# Mutating an antibody Fv against a PqqD family protein

Target, a PqqD family protein from Bacillaceae (possibly a single domain of it): MAIKINKHIIFHEEKNESMLINFVDNYMIGLDQVSTLIWKELMKDRDEIEIINYLAEKYQEDKKLLYKDVKEFLNDLEQAGVIKK

Starting Fv: VH: QVQLVQSGAEVKKPGASVKVSCRASGYTSTLYPISWVRQAPGQGLEWMGWILPPLGITDYSQKLQGRVTMTTDTSTNTVYMELRTLQSDDTAVYYCARHEPDPDVRVGVYYIKVWGQGTTVTVSS VL: DVVMTQSPLSLPVTLGQPASISCRSSQSLVDFFGHNRLNWFQQGPGQSPRRLIYKASSRDSGVPDRFSGSGSGTDFTLKISRVEAEDVGVYYCMQELRLPPTFGGGTKVEIK

The site spanned the target's strands and an adjoining helical surface. In the starting model, CDR-H1 and CDR-H2 lay across His12, Met19, Ile21 and Met28. CDR-H3 paired its backbone with Gly30 and reached toward Phe73 and the acidic Asp32, Asp69 and Asp76, while CDR-L1 sat beside Ala80.

Every structure and binding outcome here was computed, and none was measured. Binder residues carry H: or L:, target residues have no prefix, and numbering is sequential along each chain. Each trial was built on the best design so far, called the template.

## Trial 1: L:F32L

The L:F32L variant was predicted to lose much of its affinity. L:Phe32, in CDR-L1, had spanned Tyr27, Ile29, Gln79 and Ala80. Leucine stayed against Ala80 and made a backbone hydrogen bond to Gln79, but lost Tyr27 and Ile29. A broad ring probably bridged strand and helix better than a short branched chain could. The starting design remained the template.

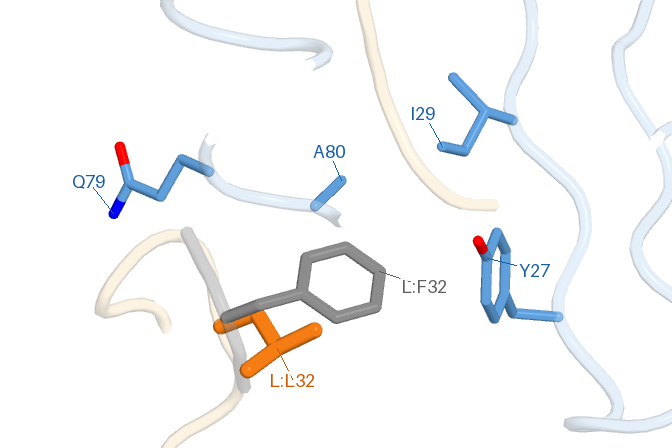
L:F32L beside Tyr27, Ile29, Gln79 and Ala80, with the old side chain gray, the new one orange and target residues blue. Here and below, any dashes link polar atoms that lie close in one sampled model; the text follows the consensus of the predictions, so the two can differ.

## Trial 2: H:L31N and H:Y110S

With H:L31N and H:Y110S, predicted affinity was far lower than the template's. H:Leu31 in CDR-H1 had rested on His12, Glu14, Ser18 and Met19, and H:Tyr110 in CDR-H3 had covered Met19 and Met28 through Gly30. The variant could not be placed reliably, so its contacts were unknown. Both mutations plausibly removed hydrophobic cover from the strands, and neither was kept.

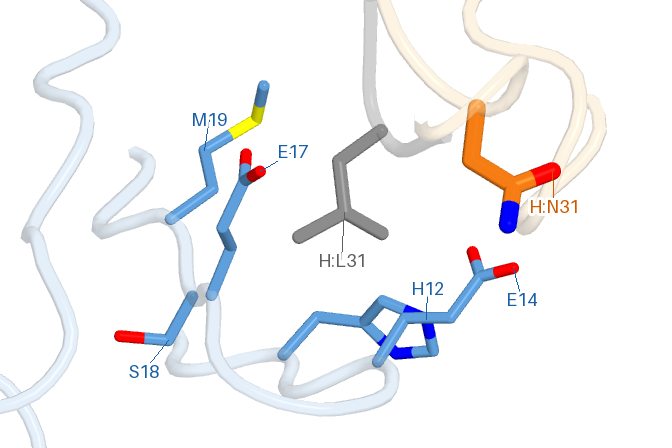
H:L31N near His12, Glu14, Glu17, Ser18 and Met19, with the variant laid onto the earlier pose.

## Trial 3: H:L55Y and H:P103Y

In the model, H:L55Y and H:P103Y made the binder stickier toward the target. In CDR-H2, H:Leu55 had touched only His12, whereas tyrosine also reached Ile10 and Ile21 and hydrogen-bonded to His12. In CDR-H3, H:Pro103 had made no lasting contact, but its replacement lay against Gly30 and Asp32. Nearby, H:Arg106 gained Glu72, Phe73 and a backbone hydrogen bond to Asp76, giving up its backbone pairing with Asp32.

Tyrosine's ring and hydroxyl seemed suited to these partly polar surfaces, though the two contributions could not be separated. This variant became the template.

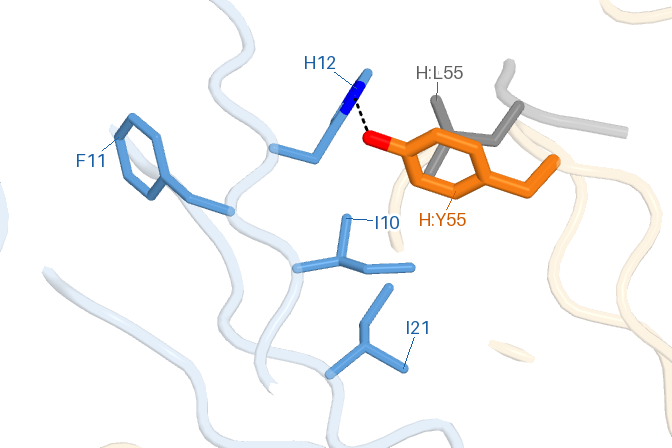
H:L55Y with Ile10, Phe11, His12 and Ile21.

## Trial 4: L:F33I

L:F33I sent predicted binding sharply down against the template. L:Phe33 had rested on Asp76, which isoleucine only grazed. H:Arg106 and H:Val107 also lost their backbone hydrogen bonds to Asp76, and the arginine picked up Ser35 and Asp69. The CDR-L1 ring may therefore have helped seat CDR-H3 against the helix. The phenylalanine stayed.

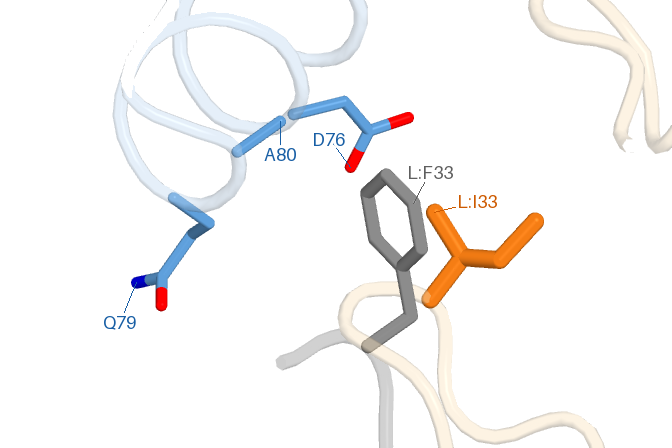
L:F33I near Asp76, Gln79 and Ala80.

## Trial 5: H:V107L and L:F32R

The variant with H:V107L and L:F32R was expected to lose affinity. H:Val107 had nestled among Ile29, Phe73 and Asp76, but leucine lay against Tyr27 in a shifted pose. L:Arg32 kept the phenylalanine's contact with Ala80, reached Gly81 and hydrogen-bonded to the Gln79 backbone. Leucine may have fitted the valine's niche poorly, although either mutation could have moved the binder. Both were dropped.

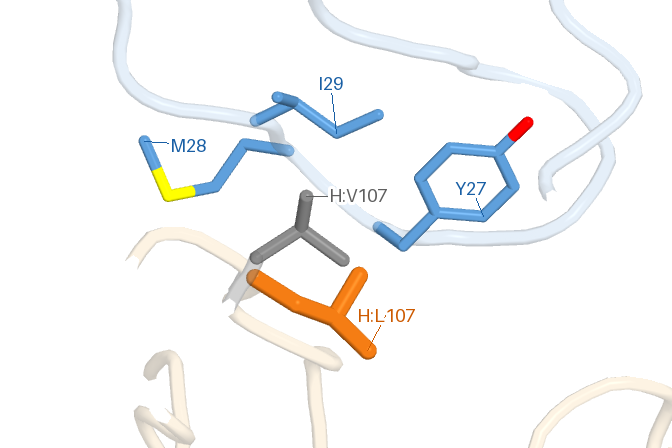
H:V107L with Tyr27, Met28 and Ile29, with the old binder laid onto the new pose.

## Trial 6: H:L31F and L:F33Y

For H:L31F with L:F33Y, computed affinity fell far below the template's. H:Phe31 touched the same residues as leucine, from His12 to Met19, and L:Tyr33 still met Asp76, so these contacts did not explain the drop. CDR-H3 again lost its backbone hydrogen bonds to Asp76, perhaps disturbed by the added bulk at either position. The template was unchanged.

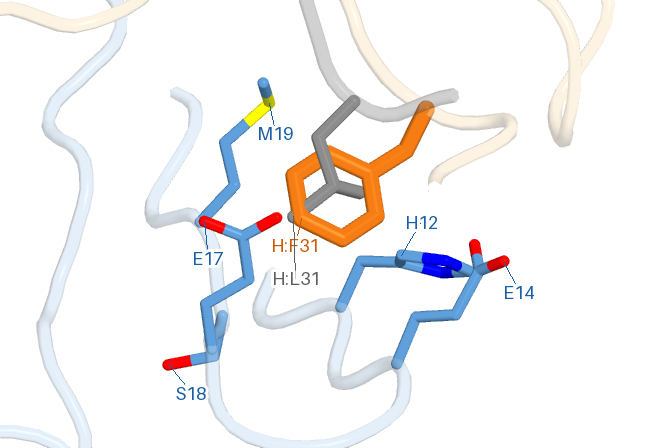
H:L31F against His12, Glu14, Glu17, Ser18 and Met19.

## Trial 7: H:P54T and H:R106F

H:P54T and H:R106F rendered the modelled binder much less sticky. Threonine kept the CDR-H2 proline's contact with His12. H:Phe106 lay on Asp69, Glu72 and Phe73 and made a backbone hydrogen bond to Ser35, but the arginine's salt bridge to Asp32 and backbone bond to Asp76 were gone. Removing a positive charge among so many carboxylates was the likelier cost, though losing proline's rigidity may also have mattered. Neither mutation was retained.

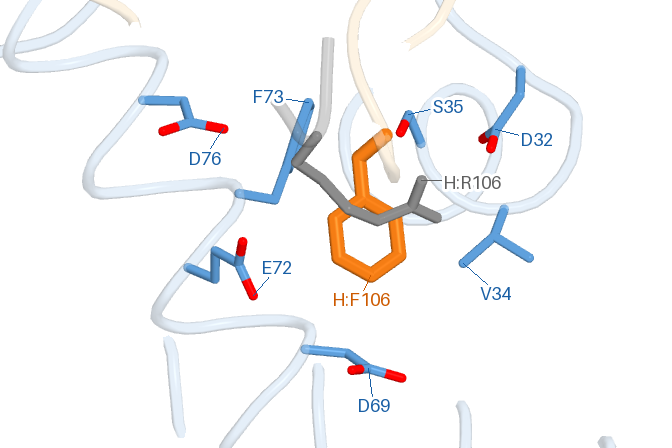
H:R106F among Asp32, Ser35, Asp69, Glu72, Phe73 and Asp76.

## Trial 8: H:L31M and H:I57R

H:L31M with H:I57R moved predicted binding up against the template. Methionine retained leucine's contacts with His12, Glu17, Ser18 and Met19, though not Glu14. In CDR-H2, H:Ile57 had had no consistent partner in this template, while arginine lay along Phe23 and hydrogen-bonded to its backbone and to Asn26. H:Leu52 and H:Tyr55 also gained Phe23.

A long side chain ending in hydrogen-bond donors seemed a good match for this edge of the site, but methionine's share was unknown. The pair became part of the template.

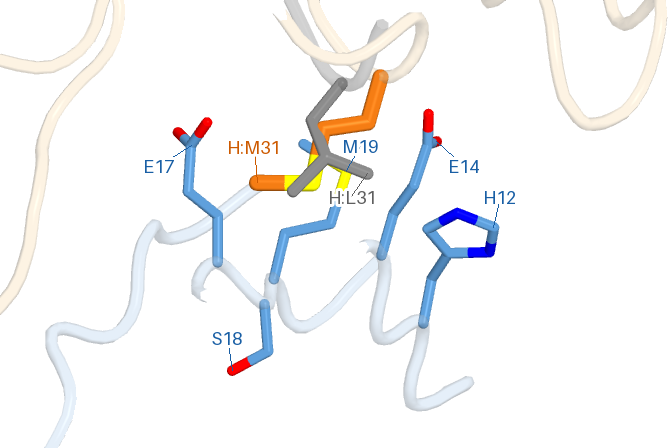
H:L31M with His12, Glu14, Glu17, Ser18 and Met19.

## Trial 9: L:N36S

The L:N36S variant was predicted to keep about the template's affinity. Neither asparagine nor serine at this CDR-L1 position engaged the target, and only small changes appeared elsewhere, at Met19 and Glu14. Swapping one small polar residue for another here was apparently tolerated, but it was not carried forward.

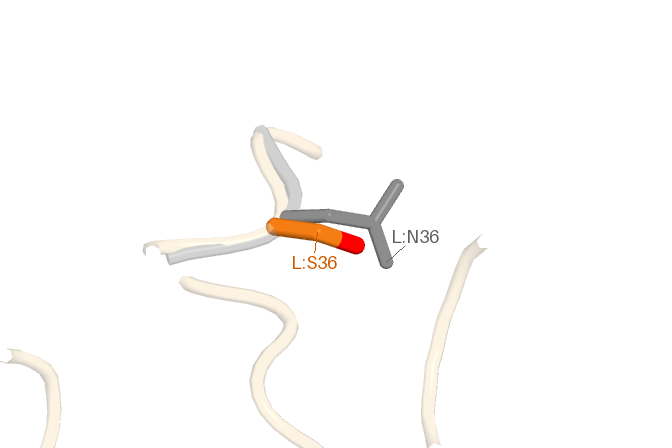
L:N36S, with no target residue close enough to be drawn.

## Trial 10: H:T28H and H:S29N

With H:T28H and H:S29N in CDR-H1, modelled affinity was lower than the template's. H:His28 made a backbone hydrogen bond to Lys15, which threonine had only brushed, and H:Asn29 touched Glu14 as serine had. Across the interface, however, H:Arg106 and H:Val107 lost their backbone bonds to Asp76, and L:Phe33 lost Gln79. The local gain may have come at the expense of the helical side. Both mutations were set aside.

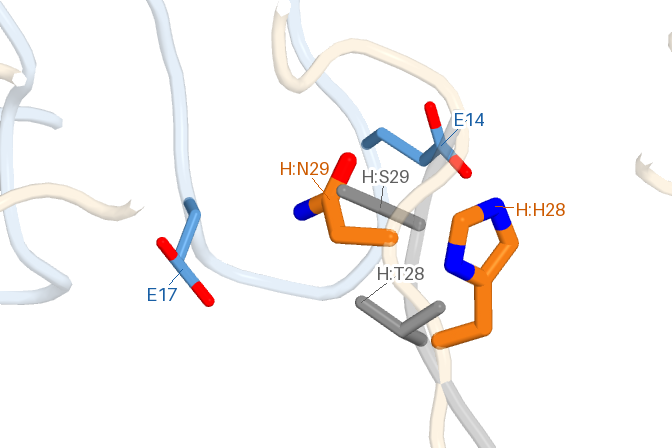
H:S29N and H:T28H near Glu14 and Glu17.

## Trial 11: H:T30K and L:F32V

H:T30K and L:F32V left the binder far less sticky in the prediction. H:Lys30 formed a salt bridge to Glu17 but gave up the hydrogen bonds that threonine had made to Glu14 through both backbone and side chain. L:Val32 kept Gln79 and lost Ala80. Shrinking this ring had been costly in trial 1, so valine was a suspect, though the lost Glu14 bonds could also have contributed. The template stood.

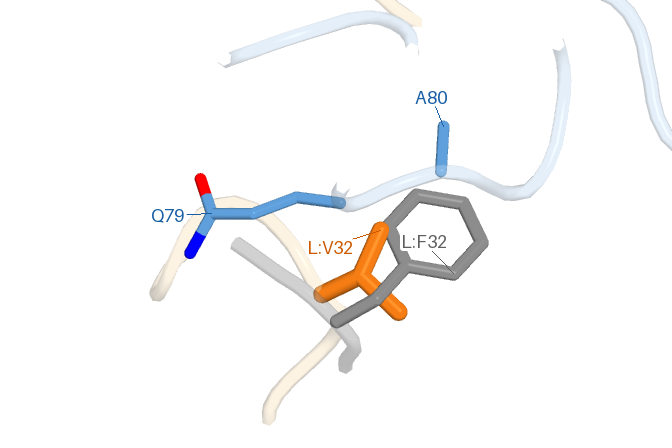
L:F32V beside Gln79 and Ala80.

## Trial 12: H:D59A and H:G108Y

H:D59A with H:G108Y took computed binding well below the template's. Alanine lost the aspartate's faint contact with Asn26, and neighbouring H:Arg57 lost its hydrogen bond there. H:Tyr108 preserved the glycine's backbone pairing with Gly30, packed on Gly30, Leu31 and Asp32, and hydrogen-bonded to the Leu31 backbone. Meanwhile H:Tyr103 left Gly30. The new ring may have competed for occupied space, or the aspartate may have been positioning H:Arg57. Neither change was kept.

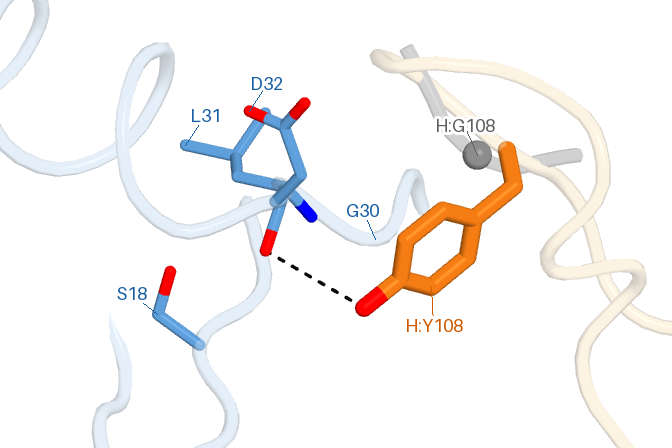
H:G108Y with Ser18, Gly30, Leu31 and Asp32.

## Trial 13: L:E96M

The L:E96M variant was expected to lose a great deal of affinity. Neither side chain at this CDR-L3 position held any contact with the target, so there was no direct explanation. H:Arg57 lost its bond to the Phe23 backbone and H:Val107 its backbone bond to Asp76, although other hydrogen bonds appeared. The glutamate may have supported the binding loops from within the Fv, and it stayed.

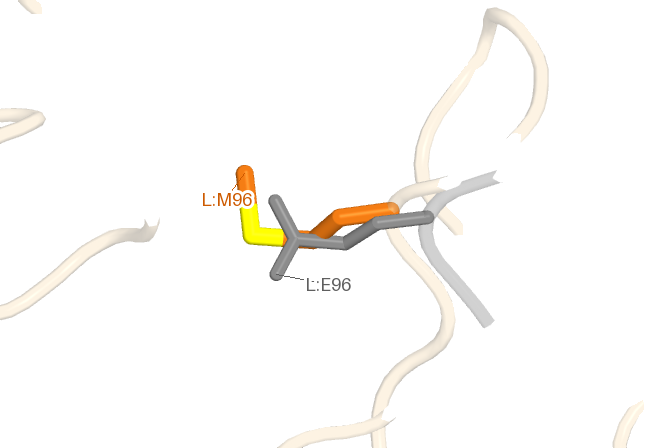
L:E96M, with no target residue near enough to be shown.

## Trial 14: H:Y55P and H:Y103K

For H:Y55P with H:Y103K, predicted affinity was lower than the template's. Proline touched only Phe23, abandoning Ile10, Ile21 and the hydrogen bond to His12. Lysine merely skimmed Glu17, where tyrosine had covered Gly30 through Asp32, and H:Arg106 lost its salt bridge to Asp32. This supported the value of the tyrosines as a pair, again without separating them. Both remained in the template.

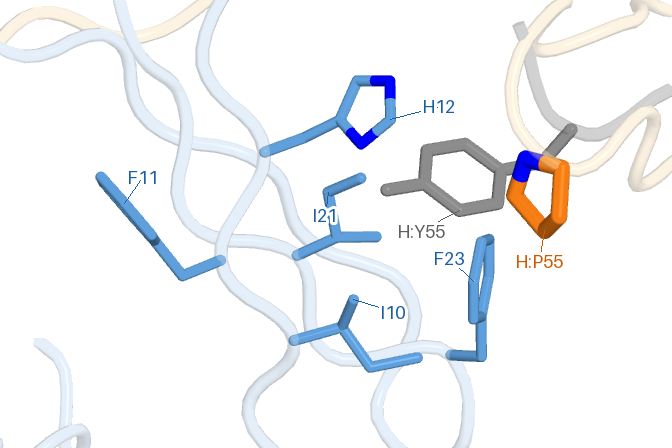
H:Y55P near Ile10, Phe11, His12, Ile21 and Phe23.

## Trial 15: H:V107T and H:I112K

In the model, H:V107T and H:I112K made the binder much less sticky. No trustworthy pose emerged. Threonine resembles valine in shape, but would have brought a hydroxyl to the hydrophobic niche by Ile29 and Phe73. H:Ile112 had not engaged the target, though a charge there could have unsettled CDR-H3. Both mutations were discarded.

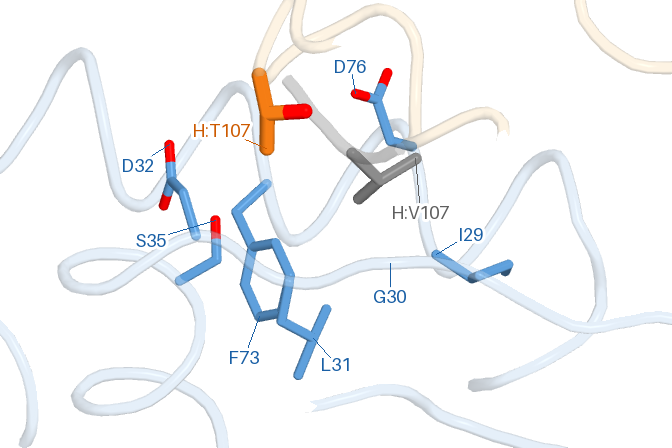
H:V107T near Ile29, Gly30, Leu31, Phe73 and Asp76, with the variant laid onto the earlier pose.

## Trial 16: H:V105I

H:V105I raised predicted binding over the template. Both valine and isoleucine rested on Asp76, so the gain involved no new partner for this CDR-H3 residue. H:Tyr103 added a hydrogen bond to the Leu31 backbone, H:Arg106 added one to Ser35, and H:Leu52 regained Met19. The extra carbon may have seated the loop more snugly. The mutation was kept.

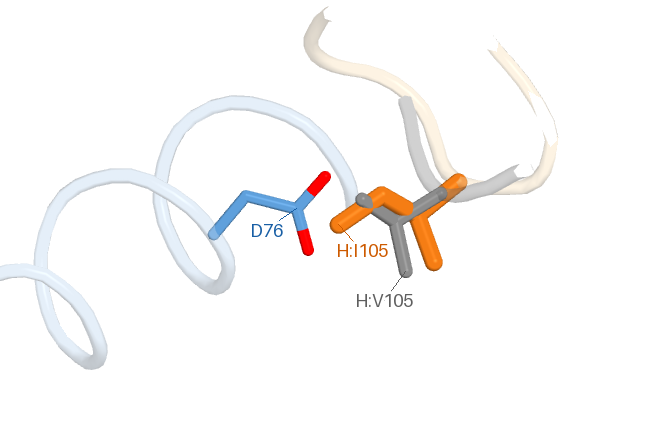
H:V105I against Asp76.

## The resulting design

The best design came from trial 16 and carried H:L31M, H:L55Y, H:I57R, H:P103Y and H:V105I. It was predicted to bind far better than the starting Fv, with a confidently modelled interface.

Final Fv: VH: QVQLVQSGAEVKKPGASVKVSCRASGYTSTMYPISWVRQAPGQGLEWMGWILPPYGRTDYSQKLQGRVTMTTDTSTNTVYMELRTLQSDDTAVYYCARHEPDYDIRVGVYYIKVWGQGTTVTVSS VL: DVVMTQSPLSLPVTLGQPASISCRSSQSLVDFFGHNRLNWFQQGPGQSPRRLIYKASSRDSGVPDRFSGSGSGTDFTLKISRVEAEDVGVYYCMQELRLPPTFGGGTKVEIK

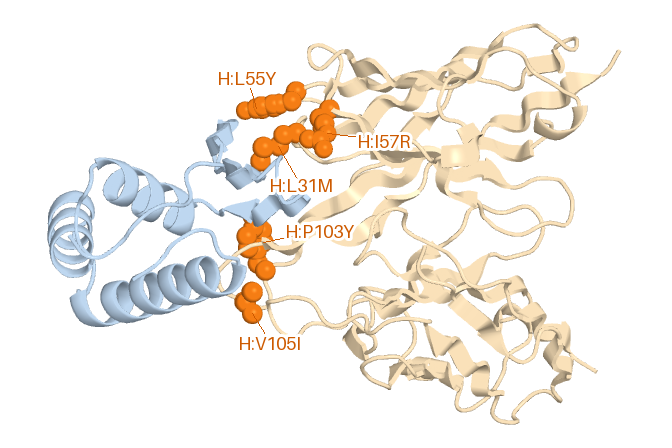
The final complex, with the target pale blue, the binder pale orange and side chains that differ from the start as orange spheres.

## What this target wanted from a binder

On the strands, the predictions favored hydrophobic cover edged with hydrogen bonds. H:Met31, H:Leu52 and H:Tyr110 covered Met19, H:Tyr55 joined His12 to Ile10 and Ile21, and H:Arg57 reached Phe23 and Asn26. H:Thr30 hydrogen-bonded to Glu14. Much of this evidence came from paired mutations, leaving individual contributions uncertain.

In CDR-H3, they favored tyrosine at H:103 over Gly30 to Asp32, isoleucine at H:105, a positive H:Arg106 among the carboxylates, a compact nonpolar H:Val107 by Ile29 and Phe73, and glycine at H:108 pairing with Gly30. Losing this loop's backbone hydrogen bonds to Asp76 repeatedly accompanied weaker predicted binding.

On the light chain, they favored phenylalanine at both L:32 and L:33, against the helix from Asp76 to Ala80. The clearest things to avoid, each shown by a single mutation, were trading either ring for an aliphatic side chain and replacing L:Glu96 with methionine, even though that glutamate had no steady contact with the target.